# Designing a nanobody against a Succinimonas YqcC family protein

The target, a YqcC family protein from Succinimonas: MSSFKELETILSEMENELKNLGLWDVPEPATEAFKSESPFYLDTMSFNEWLHYVLIRRLRDVIAASGKLPGKVRIFPYAYEYYNEDRSRYMGLLRSIHRLDSFFERTAAAS

The starting nanobody, numbered sequentially along its chain: EVQLVESGGGVVQPGGSLRLSCVASRIIKNLYIMAWYRQTPGNQRDWLATIMYSGDTFYADSVKGRFTVSRDNAKNTVYLQMNSLRPEDTALYYCRDQVREYWGQGTLVTVSS

Computed backbone of the complex, before any changes:
């Protein structure tokens, strides 16, 4: 369970960074928005909505169910480009996303 | 103010090819995450393809293998190469700056015999 504890710590950091930016406490997108075929559901929701309601929610569901973690998570390159013009404001969030990518890189190597 | 301009639309026969261009205003210093969409009357815009500044690309299943998105960063331009066109590809095609949320005004593609 130390991997799940580490993952929850990272997710909590991401949540706190989104809260500090005013981007966490936003309405959940409509049900149809979750049916997107695009990367990060970019056609139906904002990136902060995807982080909250897709990424973090699904990973917490896996933790709660003691389920199998996904084999590949690679979000940082997208986030880095997404926040390029205001990177200093998003520095804390970007660090937490990089930490998440690194966690999954290590976990994939150990499996 | 118009930030993105699509061009290259036209009328082609089924099985034909077109190359669309999307040129960004010079005030946009760098294009980061760029996407192509299309729209038929009475419907929402459908996502087709995305290209990152890094060159990574993503495609909707409906166009994978037929459409290729590319970029020329020196010209602030993104392209959509459309091959093996079908009548159902008839639509107004838009590019989007995904980060800044700009839309172009669209270029019409008509595939008919």
């Amino acid at each position: 369970m130390s991997s799940f504890k580490e993952l929850e710590t990272i997710l909590s950091e991401m949540e706190n960074e989104l809260k500090n930016l005013g981007l966490w406490d936003v309405p959940e997108p409509a049900t149809e928005a979750f049916k997107s075929e695009s990367p990060f559901y970019l056609d139906t929701m904002s990136f902060n909505e995807w982080l909250h309601y897709v990424l973090i929610r699904r990973l917490r569901d896996v933790i709660a169910a003691s389920g199998k973690l996904p084999g590949k998570v690679r979000i940082f390159p997208y986030a880095y480009e997404y926040y390029n013009e205001d990177r200093s404001r998003y520095m804390g969030l970007l660090r937490s996303i990089h930490r998440l990518d690194s966690f999954f890189e290590r976990t994939a190597a150990a499996s | 103010e118009v930030q993105l301009v699509e061009s290259g639309g036209g009328v082609v026969q089924p099985g034909g090819s077109l190359r669309l261009s999307c040129v960004a205003s010079r005030i946009i210093k760098n294009l980061y995450i760029m996407a192509w969409y299309r729209q038929t009357p009475g419907n929402q815009r459908d996502w087709l393809a995305t290209i990152m500044y890094s060159g990574d690309t993503f495609y909707a299943d409906s166009v994978k293998g037929r459409f290729t998105v590319s970029r020329d960063n020196a010209k602030n331009t993104v392209y959509l190469q459309m091959n093996s066109l079908r009548p159902e590809d008839t639509a107004l095609y838009y590019c989007r700056d995904q980060v800044r949320e700009y839309w172009g005004q669209g270029t019409l593609v008509t595939v008919s015999s």

All structures and binding changes here are computed predictions, not measurements.

## CDR3 beside the target's Leu42

There is reason to expect that R96K leaves binding about where it started. The nanobody's Arg96 only grazes the target's Leu42, and lysine keeps the positive charge without making a lasting contact. The starting sequence remains the baseline.

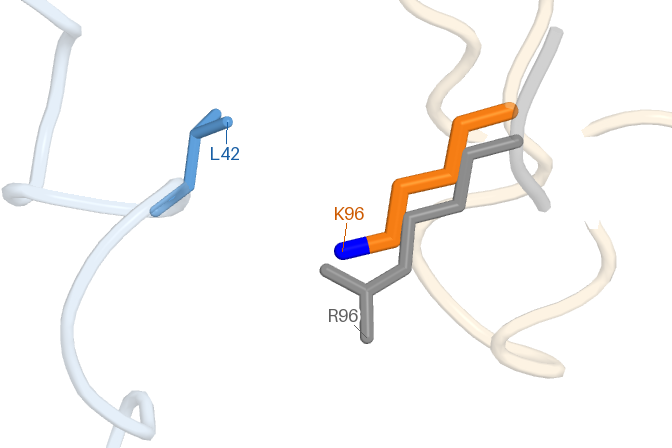
R96K beside Leu42, with the old side chain in gray, the new one in orange and the target in blue. Dashes in these pictures mark polar contacts in a single prediction; some don't hold up in repeat predictions, and the text doesn't count them.

Judged against the baseline, R96G has a looser predicted hold. Glycine also loses touch with Leu42, and the nanobody's Asp61 loses a backbone hydrogen bond to the target's Glu37. Since lysine was tolerated, glycine's flexibility may be the problem, unsettling the base of CDR3.

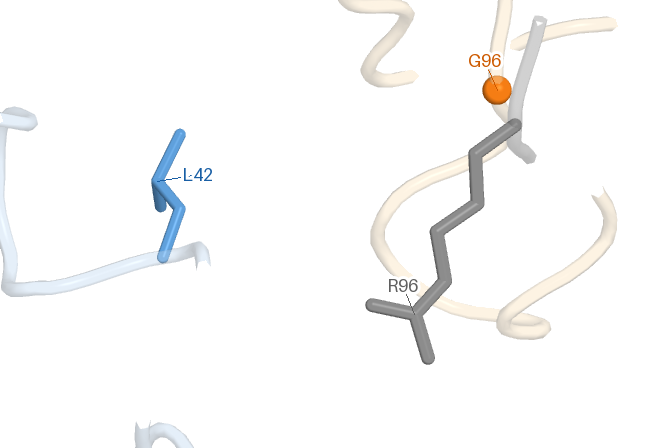
R96G with the target's Leu42.

## CDR2, CDR3 and the target's acidic surface

With Y53R/E101K, binding is expected to increase. In CDR2, Arg53 keeps tyrosine's backbone hydrogen bond to the target's Glu81. In CDR3, Glu101 had no stable partner, while Lys101 brushes the target's Leu42, Met45, Ser46 and Tyr82.

Nearby, the nanobody's Tyr37 gains a hydrogen bond to the target's Asp43, and its Arg96 gains one to the Leu42 backbone, though the Asp61 bond and some packing disappear. Added positive charge plausibly suits this acidic surface, but neither change can be credited alone. Both enter the baseline.

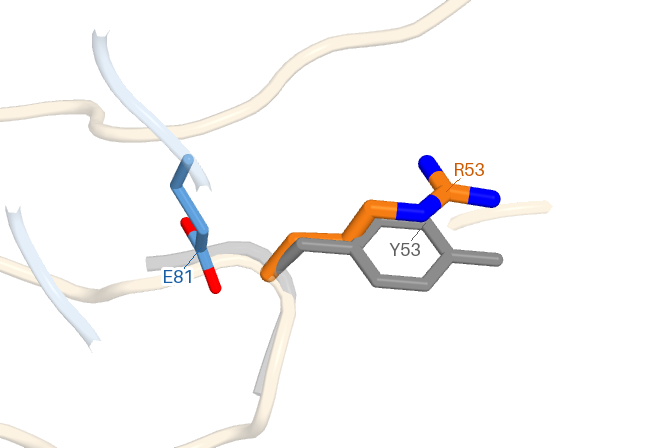
Y53R with the target's Glu81.

The M52L design loses predicted strength against the baseline. Met52 in CDR2 rests on the target's Pro77, Tyr78 and Glu81. Leucine, shorter and branched, no longer reaches Pro77 and gains nothing in exchange, which may explain the drop. Methionine stays.

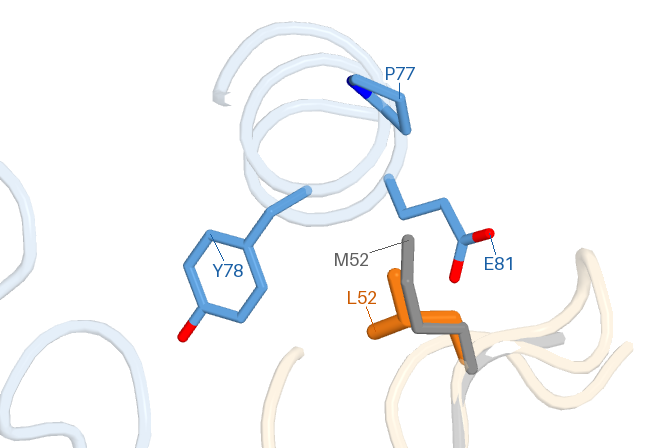
M52L with the target's Pro77, Tyr78 and Glu81.

S54H/K101Q is predicted to be indistinguishable from the baseline. His54 keeps serine's backbone hydrogen bond to the target's Glu81, adds a side-chain bond to it, and leans on Pro77 and Tyr78. Gln101 gives up lysine's light contacts, and the nanobody's Tyr37 loses its bond to Asp43. Gains and losses may cancel, and neither change is kept.

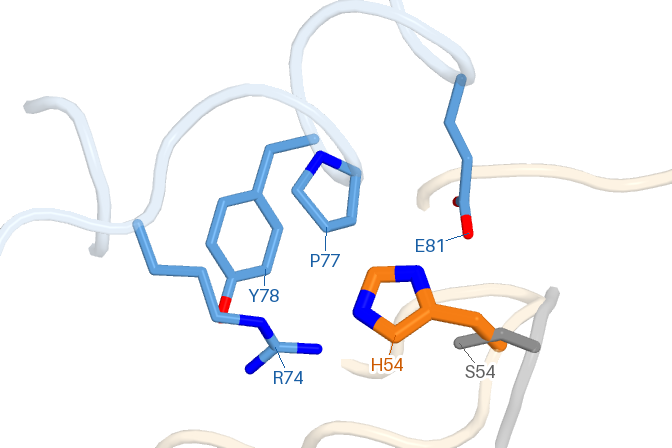
S54H with the target's Arg74, Pro77, Tyr78 and Glu81.

There is reason to expect that S54D makes binding much weaker. Aspartate loses the backbone hydrogen bond to the target's Glu81 and only skims that residue and Tyr78. The nanobody's Ile33 also slips off Tyr82, and its Met52 off Pro77. Repulsion between the new carboxylate and Glu81 is a likely cause, so Ser54 stays.

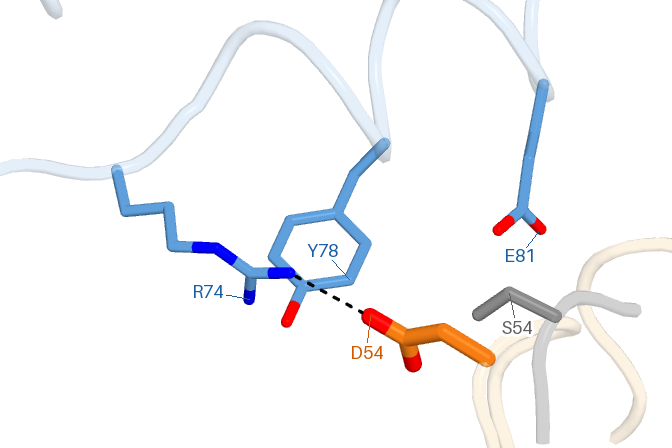
S54D with the target's Arg74, Tyr78 and Glu81.

Compared with the baseline, R100K has a firmer modelled hold. Both side chains form a salt bridge from CDR3 to the target's Glu85. Around it, the nanobody's Lys101 gains a hydrogen bond to the Leu42 backbone, and its Tyr32 trades a bond to Asn84 for packing against Glu81. The slimmer lysine may let the loop settle better. It joins the baseline.

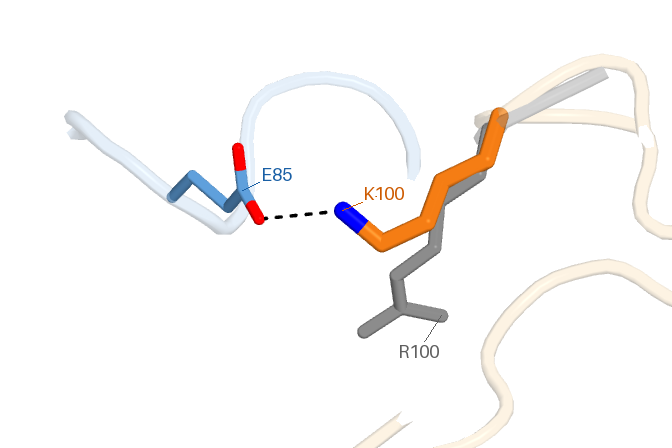
R100K with the target's Glu85.

## The target's loop around Pro39 and Asp43

F58E is expected to increase binding. At this CDR2 position, phenylalanine and glutamate both lie against the target's Pro39, so the contacts do not explain the gain. Glu58 is carried forward.

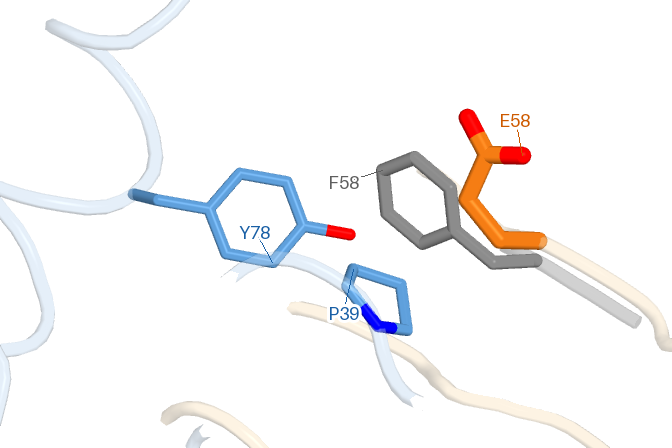
F58E with the target's Pro39 and Tyr78.

The R96S design keeps the baseline's predicted strength. By now, Arg96 hydrogen-bonds to the target's Leu42 backbone and presses against Asp43, and serine does neither. Neighbors may compensate: the nanobody's Gln98 swaps its bond to Ser38 for one to the Asp43 backbone, and its Trp103 meets Asp43. Arginine is retained.

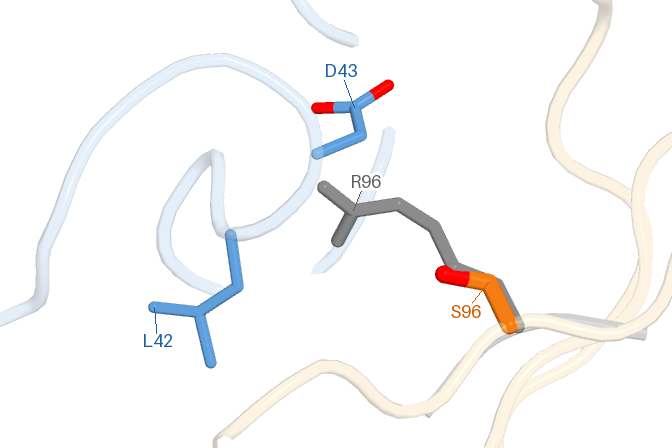
R96S with the target's Leu42 and Asp43.

## Around the target's Glu81 and Tyr82

Y32F probably binds as tightly as the baseline, according to the prediction. In CDR1, either ring sits against the target's Glu81 and Asn84, suggesting that the hydroxyl adds little. Tyr32 stays.

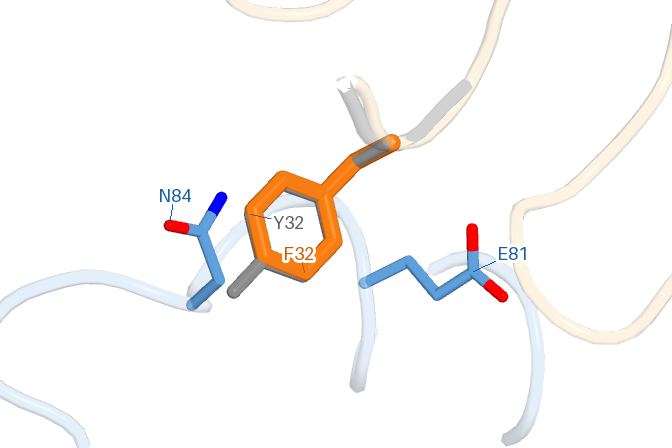
Y32F with the target's Glu81 and Asn84.

There is reason to expect far weaker binding from Y32D/R96N. Asp32 abandons the packing on the target's Glu81 and Asn84 and brings a negative charge close to Glu85. Asn96 loses arginine's contacts with Leu42 and Asp43. Because serine lost those without penalty, Asp32 is the likelier cause, although the pair cannot be separated. Both are dropped.

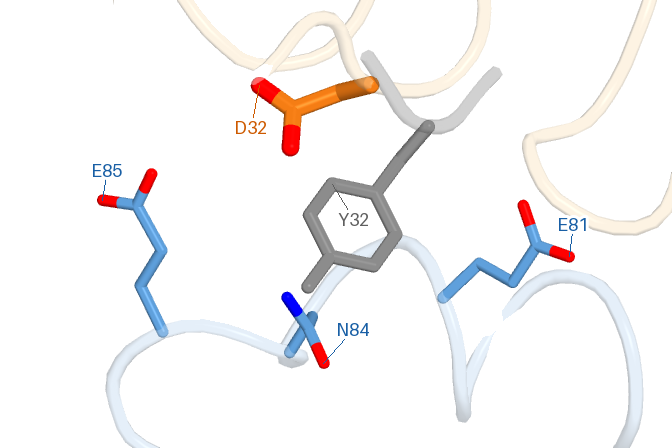
Y32D with the target's Glu81, Asn84 and Glu85.

Judged against the baseline, V99M has a looser predicted grip. Methionine contacts the target's Tyr82 just as valine does. The nanobody's Tyr32 regains its bond to Asn84, but its Lys101 loses the bond to the Leu42 backbone. The longer side chain may nudge CDR3 out of place, and valine stays.

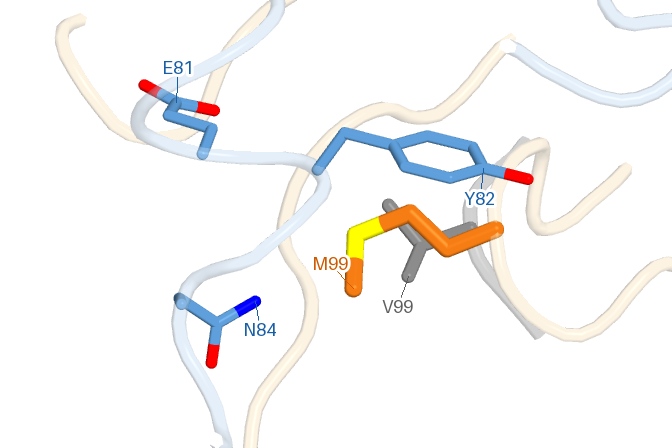
V99M with the target's Glu81, Tyr82 and Asn84.

With I33V, binding is expected to decrease. Ile33 in CDR1 nestles among the target's Tyr78, Glu81 and Tyr82. Valine, one carbon smaller, falls short of Tyr82 and probably leaves a gap in the hydrophobic packing. Isoleucine is kept.

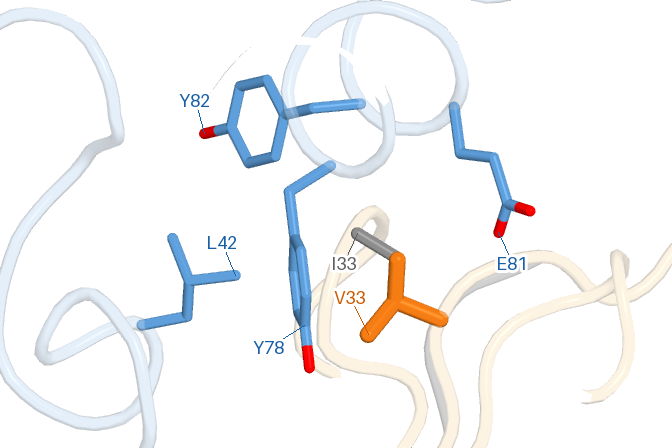
I33V with the target's Leu42, Tyr78, Glu81 and Tyr82.

The Y32M design matches the baseline in computed strength. Methionine covers the target's Glu81 and Asn84 as tyrosine does, so uncharged bulk seems to be enough here, with or without a ring. The baseline is unchanged.

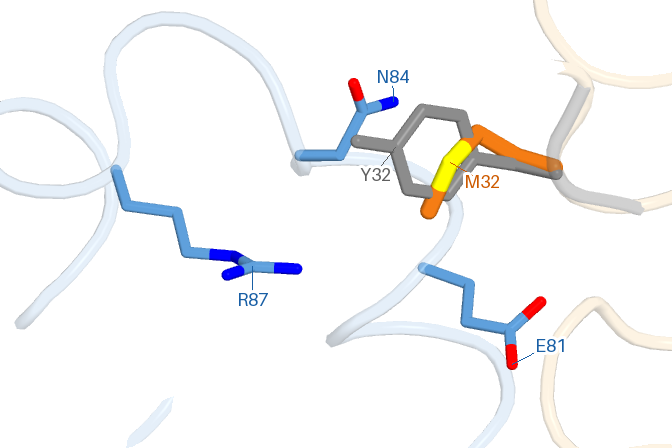
Y32M with the target's Glu81, Asn84 and Arg87.

M52N is predicted to be level with the baseline. Like leucine, asparagine keeps the target's Tyr78 and Glu81 but misses Pro77. This time, the nanobody's Asp56 gains a salt bridge to the target's Arg74 and packs against Tyr78, which may offset the loss. Met52 remains.

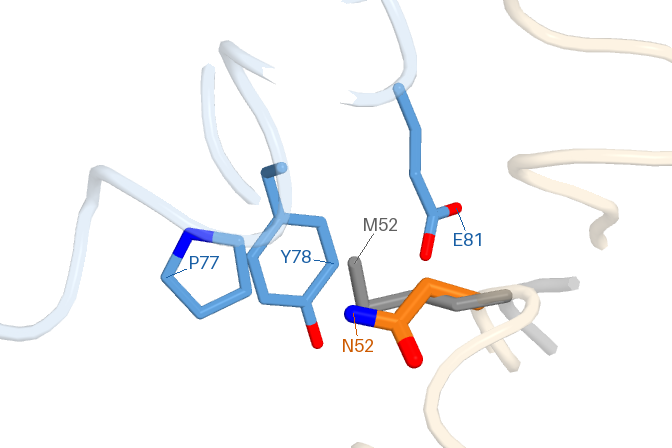
M52N with the target's Pro77, Tyr78 and Glu81.

There is reason to expect that V99I makes binding neither stronger nor weaker. Isoleucine still rests on the target's Tyr82, though the nanobody's Gln98 loses its bond to Ser38. Sharing valine's branch next to the backbone may let it fit where methionine does less well. Val99 stays.

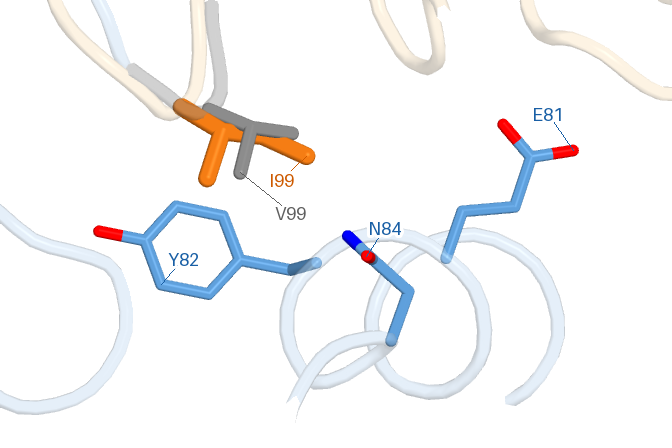
V99I with the target's Glu81, Tyr82 and Asn84.

## The whole interface

The best design carries Y53R/F58E/R100K/E101K. It is predicted to bind far better than the starting nanobody, with a confidently modelled interface.

Its sequence: EVQLVESGGGVVQPGGSLRLSCVASRIIKNLYIMAWYRQTPGNQRDWLATIMRSGDTEYADSVKGRFTVSRDNAKNTVYLQMNSLRPEDTALYYCRDQVKKYWGQGTLVTVSS

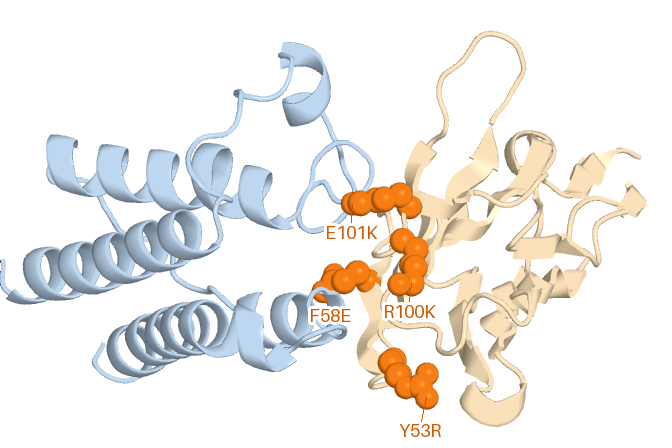
The final complex, with the target in pale blue, the nanobody in pale orange and the changed side chains as orange spheres.

Against the target's helix from Pro77 to Tyr82, the predictions favor close hydrophobic packing. That means isoleucine at nanobody position 33, valine or isoleucine at 99, and methionine at 52, where asparagine is also tolerated. Position 32 takes a large uncharged side chain, while the backbone at 53 and 54 hydrogen-bonds to the target's Glu81.

They also favor positive charge: lysine at 100 facing the target's Glu85, and Arg53 together with Lys101, which bonds to the target's Leu42 and Met45 backbone. The nanobody's Tyr37, Trp47, Glu58, Arg96 and Gln98 hold the target's loop from Glu37 to Asp43. Glutamate does better than phenylalanine at 58, and lysine or serine can stand in at 96.

Above all, the predictions argue against acidic side chains near the target's Glu81 and Glu85, clearly at nanobody position 54 and probably at 32. They also disfavor valine at 33, leucine at 52, glycine at 96 and methionine at 99.